Scientist: The target is a bacterial XRE family transcriptional regulator: MPTSKRPASDARKVFGIRLREARWERDLTLEDVAEKADMNWSYIAQVERGERNVSIDNLAALADAVDMALPDLLQPLPAGTDDQKTQAVSKKKKQTNG

The starting nanobody, numbered sequentially along its chain, is: EVQLQESGGGLVQAGGSLRLSCAASGRAFSDYIMGWFRQAPGKEREFVAEISTSGRITYYADSVKGRFTISRDNAKNTVYLQMNSLKPEDTAVYYCAAIDRRDPDDLYWGQGTQVTVSS

Structure prediction before any mutation:
Amino acid sequence: MPTSKRPASDARKVFGIRLREARWERDLTLEDVAEKADMNWSYIAQVERGERNVSIDNLAALADAVDMALPDLLQPLPAGTDDQKTQAVSKKKKQTNG
Amino acid sequence: EVQLQESGGGLVQAGGSLRLSCAASGRAFSDYIMGWFRQAPGKEREFVAEISTSGRITYYADSVKGRFTISRDNAKNTVYLQMNSLKPEDTAVYYCAAIDRRDPDDLYWGQGTQVTVSS
């Protein structure tokens, strides 16, 4: 593998953001996804932050846990737009979760 | 907003024990997953232990399993780290962390407490 061209983060960051969006849209906590995916929530949190090199089987399990097809969670992010959507969903979550 | 304050650090001989405490301000403590991290001089901050919102599930770094125990008291808004069989390699500043169970980027850190283990 060409190591100088493989940013550890591009696919990790895309999946993490998409996973979080899907989870938030379904009003699921890290603990809810952990139960469905049979994974600990610290691992899922690291995945959502783009900090883990995730096996394809774990990616598939996480996609199933949030009722998404895996390719949909790997769609490239438009610059800036998904950050705004993610922040807006987080604000809405705090307003509704009180 | 969550504010975290660690206490209980100090100097201890190898083989000894310390108990760290982390007091959280805020009414939402029970919504946070709590953890302990540490940073030795010249090293990156590393994970030590974490505990679920209810306190029923814990997770530990391999380097501390069997020696450290994390616990929480939600009535007192406090998380603890019992550190036994301390080694010089455990010398670090220990940080308490609170992570929102819904938004892992909603992460708060304490100021840290120094633990020094002398040989």
């Amino acid at each position: 593998m060409p190591t100088s061209k493989r940013p550890a983060s591009d696919a990790r960051k895309v999946f993490g953001i998409r996973l979080r969006e899907a989870r938030w849209e379904r009003d699921l906590t890290l603990e809810d996804v952990a139960e469905k995916a049979d994974m600990n929530w610290s691992y899922i949190a690291q995945v959502e932050r783009g900090e883990r090199n995730v096996s394809i089987d774990n990616l598939a399990a996480l996609a199933d846990a949030v009722d998404m097809a895996l390719p949909d969670l790997l769609q490239p992010l438009p610059a800036g737009t998904d950050d705004q959507k993610t922040q807006a969903v987080s604000k809405k979550k705090k307003q509704t979760n009180g | 907003e969550v504010q975290l304050q660690e206490s209980g650090g100090g100097l201890v001989q190898a083989g000894g024990s310390l108990r760290l405490s982390c007091a959280a301000s805020g009414r939402a403590f029970s919504d946070y997953i709590m953890g302990w991290f540490r940073q030795a001089p010249g090293k990156e901050r590393e994970f030590v232990a974490e505990i679920s919102t209810s306190g029923r599930i814990t997770y530990y770094a391999d380097s501390v399993k069997g020696r450290f125990t994390i616990s929480r008291d939600n009535a007192k808004n406090t998380v603890y780290l019992q550190m036994n069989s301390l080694k010089p390699e455990d010398t670090a500043v220990y940080y308490c962390a609170a992570i929102d169970r819904r938004d892992p980027d909603d992460l708060y850190w304490g100021q840290g407490t120094q633990v020094t283990v002398s040989s």

Colleague: All structures and binding outcomes here are computed, not measured in an assay.

Scientist: Briefly, R102->F/P104->I and predicted binding?

Colleague: They impair it, so the start remains the reference. In the binder's CDR3, R102 forms a salt bridge with target D27, and P104 rests on target R20 and A45. Phenylalanine cannot supply that charge, but the variant has no reliable pose, so neither swap can be singled out.

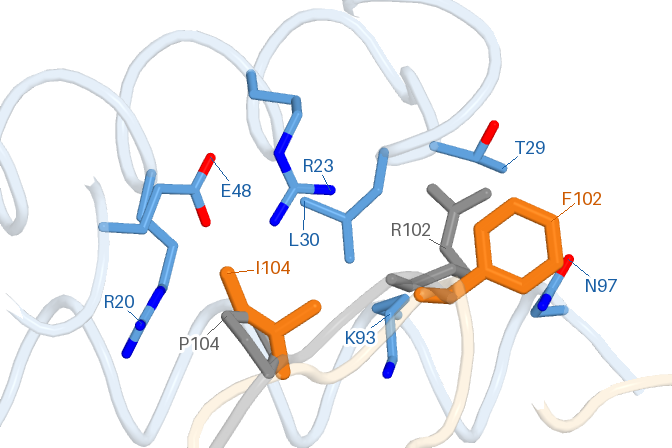
R102->F/P104->I on the earlier pose near target R20, R23 and E48, with old side chains gray, new ones orange and target residues blue. The close-ups each come from a single predicted structure, whose polar contacts are dashed; the text follows the consensus of the predictions, so the two can differ.

Scientist: Does T53->V/D106->P make the nanobody bind better?

Colleague: No, predicted binding is worse, and the pose is uncertain. T53 in CDR2 hydrogen-bonds to target E31, while D106 in CDR3 has no steady partner. Valine lacks the hydroxyl and proline restricts the backbone, so either could matter.

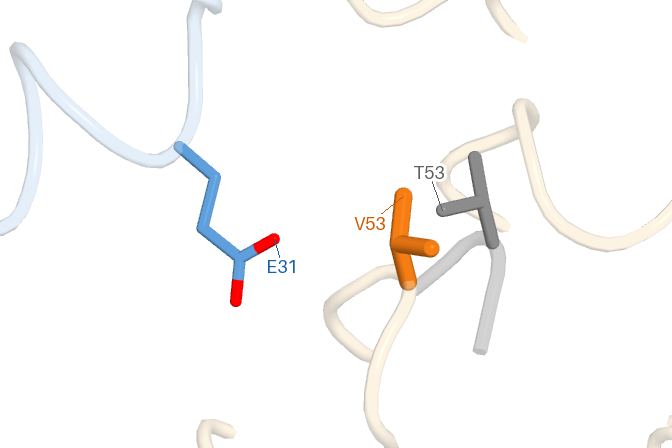
T53->V beside target E31.

Scientist: Would R101->E/P104->R help or hurt?

Colleague: Hurt, by prediction, again without a dependable pose. The binder's R101 pairs with target E31, which glutamate might repel. Arginine at 104 likewise brings a positive charge toward target R20.

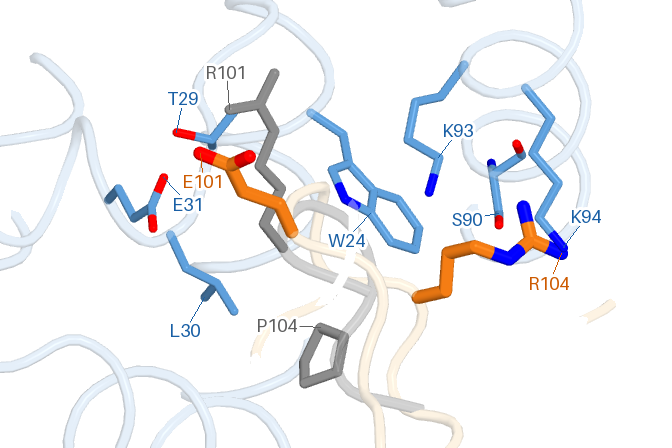
R101->E/P104->R on the earlier pose near target W24, T29, L30 and E31.

Scientist: What is the consequence of Y59->I/R101->K/R102->K/P104->V?

Colleague: Reduced predicted binding. The charges survive, but the ring of CDR2's Y59, which touches target N40, is gone, as is the proline's rigidity. With no trustworthy pose, the cause stays open.

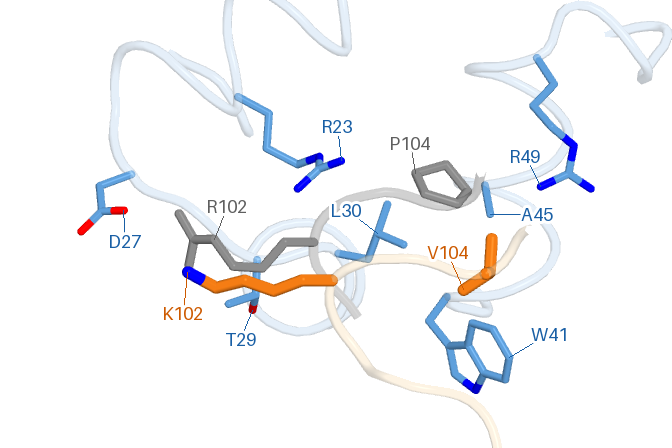
R102->K/P104->V near target R23, D27, A45 and R49.

Scientist: And T53->D/D105->K?

Colleague: They impair modelled binding and leave the pose unresolved. Aspartate would face target E31, and lysine replaces the CDR3 acid that pairs with target R20. Repulsion is plausible at both sites.

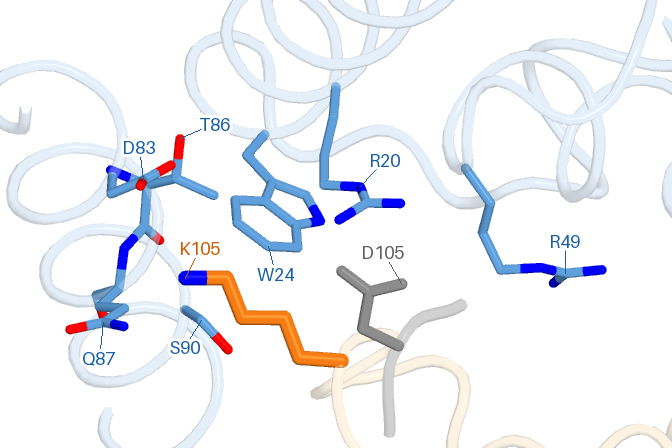
D105->K on the earlier pose near target R20, W24 and R49.

Scientist: Does I57->R/D100->H raise binding?

Colleague: Yes, predicted binding goes up greatly, and this becomes the reference. In CDR2, I57 only grazes target W41, whereas arginine lies against it and forms a salt bridge with target E35. Binder residue 100 just brushes target L30 before and after. The arginine's long, charged side chain is the visible explanation, though the step doesn't isolate it.

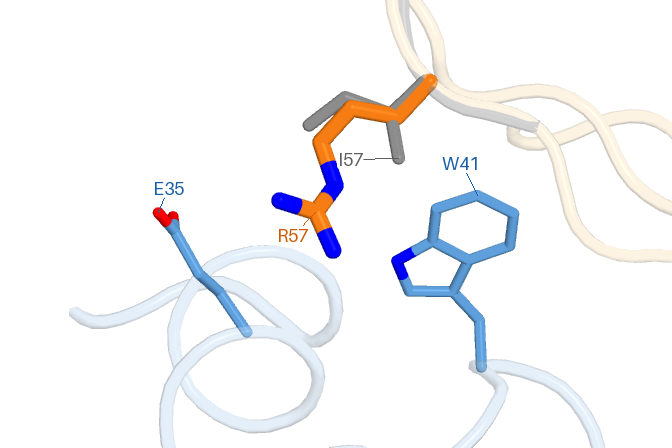
I57->R near target E35 and W41, with the old binder laid onto the new pose.

Scientist: Would I51->R/S52->G/Y59->M/I99->M help or hurt?

Colleague: The prediction is that they hurt. Glycine gives up S52's packing against target W41. Y59 now spans target M39, N40 and W41, but methionine keeps only N40. Binder M99 adds contact with W41, and position 51 stays peripheral. Thinner CDR2 coverage may outweigh the gain.

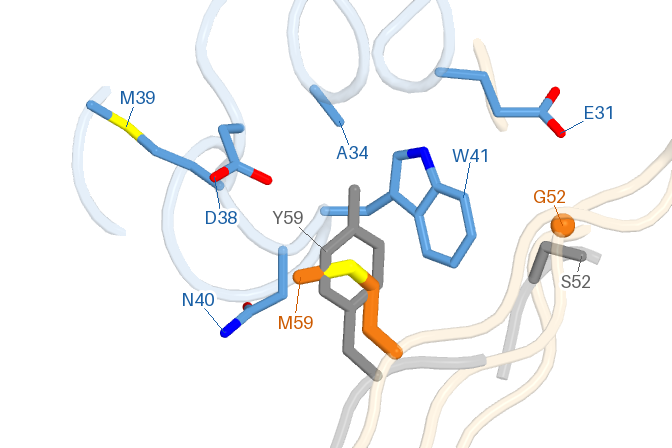
S52->G/Y59->M near target M39, N40 and W41.

Scientist: What does S54->D do to binding?

Colleague: It enhances predicted binding and joins the reference. Neither side chain at this CDR2 position holds a steady contact. Binder R101 gains packing against target E31, so the effect may be indirect, but the contacts don't really explain it.

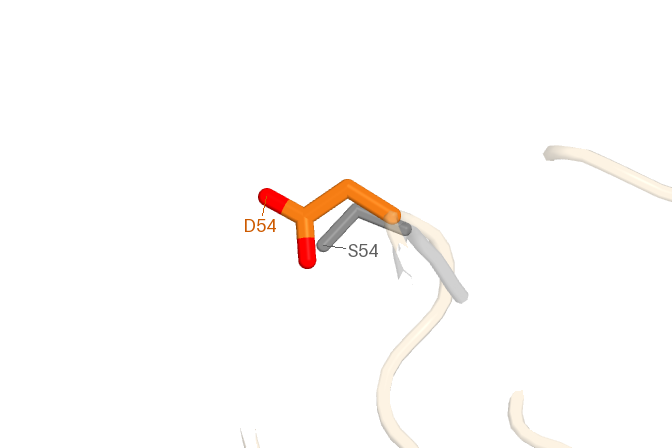
S54->D, with no target residue close enough to draw.

Scientist: Briefly, D105->T?

Colleague: It impairs predicted binding severely, so D105 stays. Threonine still touches target R49 but loses the salt bridge to target R20. As the only swap, it suggests that this charge pair matters a lot.

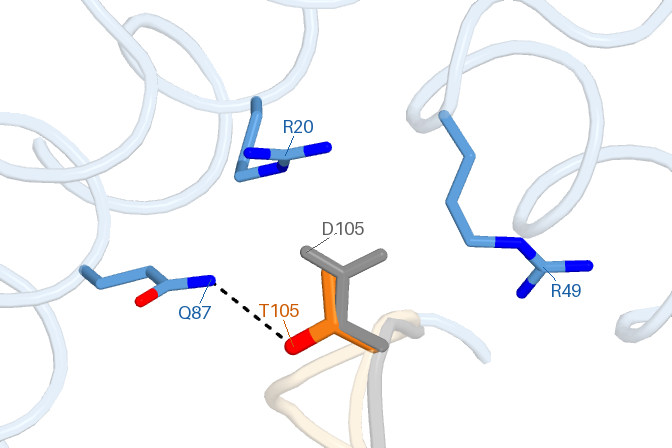
D105->T near target R20 and R49, with the old binder laid onto the new pose.

Scientist: Does A28->G/T53->S/I99->L/R101->K bind better?

Colleague: Yes, in the prediction, and these swaps enter the reference. In CDR3, I99 packs against target L30, while leucine also reaches W41 and A45, perhaps fitting that hydrophobic patch better. Binder S53 keeps the hydrogen bonding to target E31. K101 loses the salt bridge to E31 but retains its backbone bond to target L30. Position 28 in CDR1 has no steady contact either way. The credit belongs to the group.

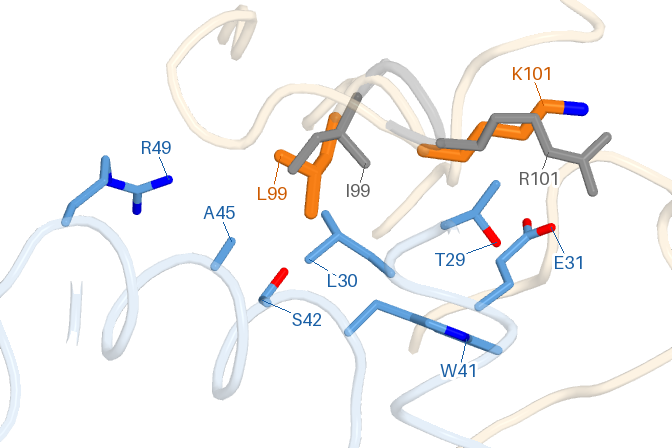
I99->L/R101->K near target L30, E31, W41 and A45.

Scientist: Would D103->E help or hurt?

Colleague: It hurts badly in the model, so we keep aspartate. This CDR3 residue only skims target W24, and glutamate finds no steady partner. The contacts don't account for so large a drop, though the longer side chain might disturb the loop.

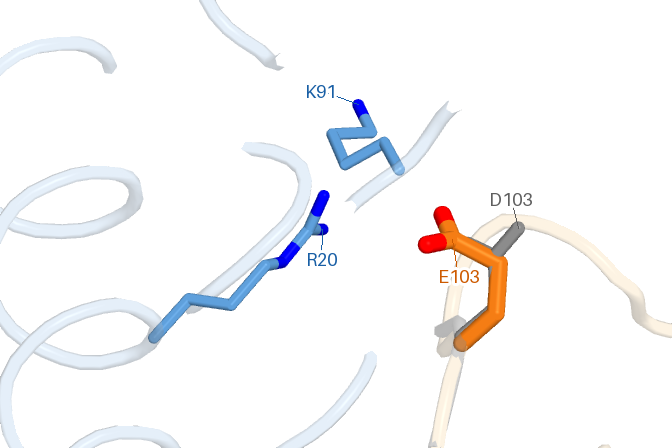
D103->E near target R20 and K91, with the old binder laid onto the new pose.

Scientist: How about I51->V/S53->T?

Colleague: Essentially unaltered predicted binding, and the reference stands. Binder residue 51 remains at the fringe of target W41. Threonine keeps serine's hydrogen bonding to target E31 and adds packing there, while binder K101 loses its own. Either small hydroxyl side chain seems to serve.

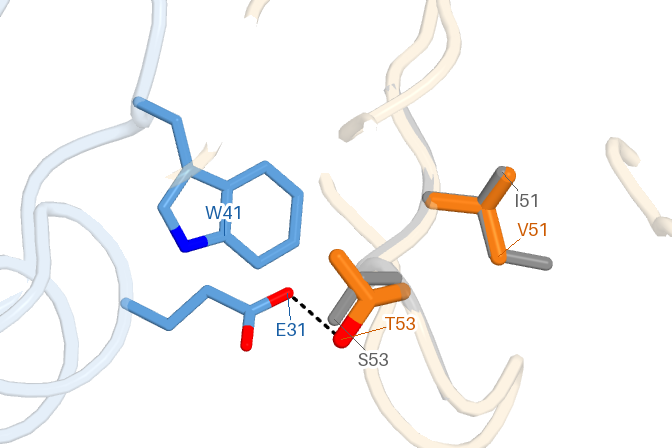
I51->V/S53->T near target E31 and W41, with the old binder laid onto the new pose.

Scientist: E50->S/P104->A and binding?

Colleague: They sharply impair it in the prediction. CDR2's E50 hydrogen-bonds to the backbone of target W41 and S42, which serine is probably too short to reach. Alanine at 104 keeps target A45 and the backbone bond to R49, but loses proline's packing on R20 and E48. Binder Y59 also slips off target M39 and N40.

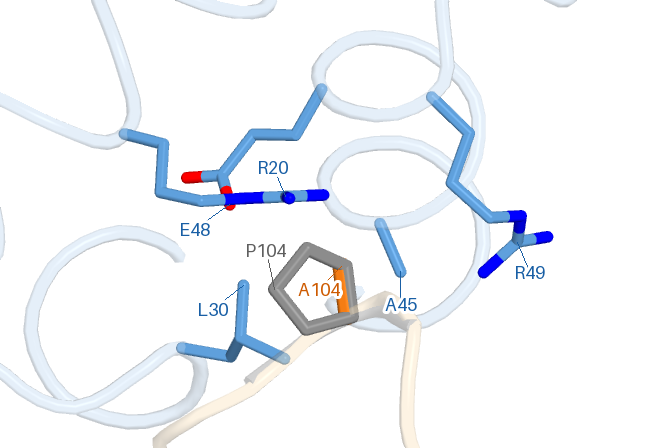
P104->A near target R20, A45, E48 and R49, with the old binder laid onto the new pose.

Scientist: Does I33->A/R57->N/Y59->K/D103->N strengthen binding?

Colleague: No, it is predicted to bind worse. Alanine in CDR1 keeps target W41 but loses E31. N57 forfeits arginine's contacts with target E35 and W41. K59 gains a salt bridge to target D38 but leaves W41, and N103 remains marginal. The new charge pair apparently cannot offset the losses.

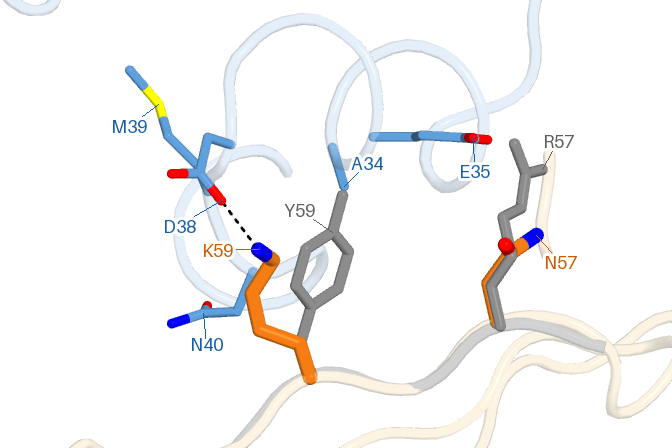
R57->N/Y59->K near target E35, D38, M39 and N40, with the old binder laid onto the new pose.

Scientist: Would I33->W help or hurt?

Colleague: Hurt, and by a large predicted margin. Tryptophan still touches target W41 but loses E31, and binder R57 comes off W41. The bulky ring probably crowds a space that isoleucine fits.

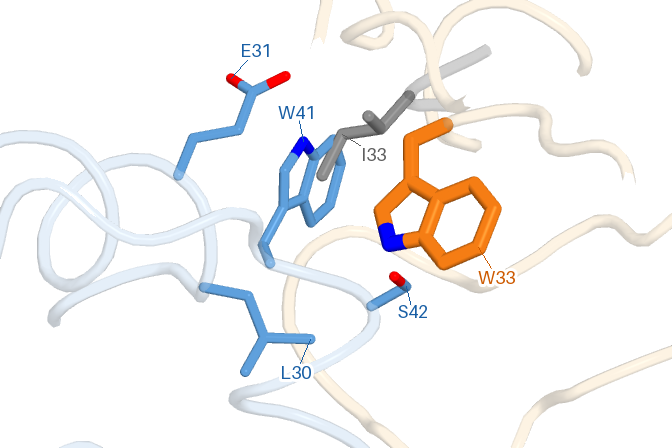
I33->W near target L30, E31, W41 and S42.

Scientist: What follows from I33->P/S53->R?

Colleague: Much reduced predicted binding, with a shifted pose. Proline retains isoleucine's partners. Arginine gains a salt bridge to target D32 but loses the side-chain hydrogen bond to E31. Binder S52 and R57 leave target W41, and L99 leaves target A45. Either swap could cause the shift, which seems to cost more than the new contacts return.

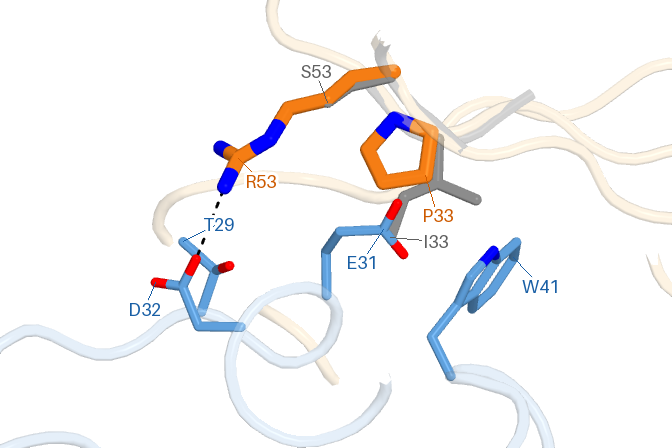
I33->P/S53->R near target E31, D32 and W41, with the old binder laid onto the new pose.

Scientist: Briefly, E50->M/R102->K?

Colleague: They impair predicted binding, so the reference holds. Methionine packs against target W41 and S42 but lacks glutamate's hydrogen bonds. Lysine keeps the backbone bonds to target R23 and W24 and touches T29, yet loses the D27 salt bridge. Both polar losses could contribute.

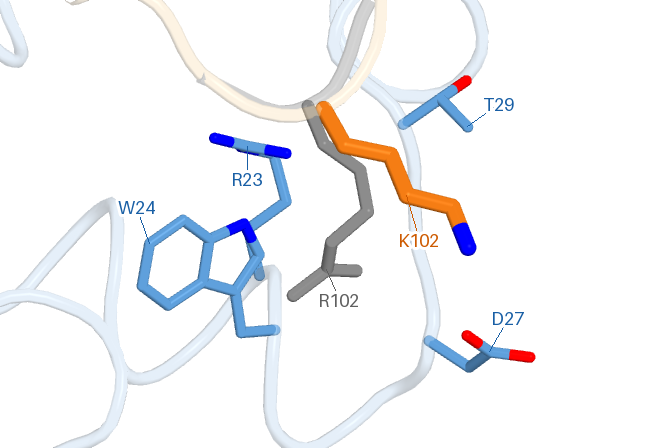
R102->K near target R23, W24, D27 and T29, with the old binder laid onto the new pose.

Scientist: Which design comes out best overall?

Colleague: The one carrying A28->G/T53->S/S54->D/I57->R/I99->L/D100->H/R101->K. It is predicted to bind far better than the start, with moderate confidence in its interface: EVQLQESGGGLVQAGGSLRLSCAASGRGFSDYIMGWFRQAPGKEREFVAEISSDGRRTYYADSVKGRFTISRDNAKNTVYLQMNSLKPEDTAVYYCAALHKRDPDDLYWGQGTQVTVSS

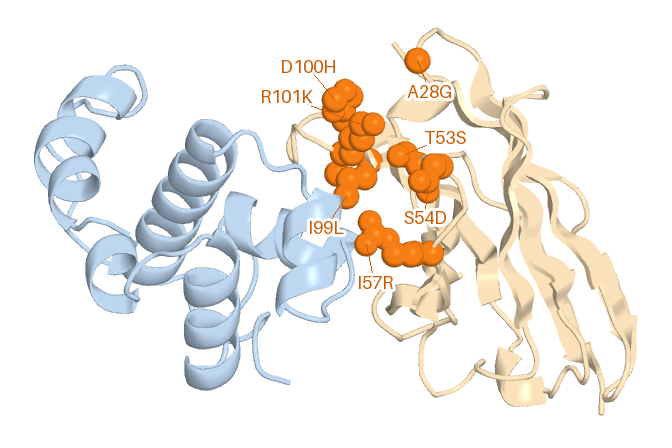
The final complex, with the target pale blue, the binder pale orange and side chains that differ from the start as orange spheres.

Scientist: So what does this target want from a binder?

Colleague: The predictions favor surrounding target W41 with binder I33, S52, R57, Y59 and L99, the leucine also covering target L30 and A45. Around that packing, they favor binder E50 bonding to the target's W41 and S42 backbone, and a small hydroxyl side chain at 53 for target E31. Binder R57, R102 and D105 supply opposite charges for target E35, D27 and R20. Lysine or arginine serves at 101, and the best designs keep P104, D103 and D54, although contacts explain the last two poorly.

The predictions disfavor tryptophan at 33, lengthening D103 and removing the charge at 105. Less certainly, since those swaps come in groups, they argue against replacing E50 or P104, placing like charges together, or gaining a salt bridge at the expense of packing around target W41.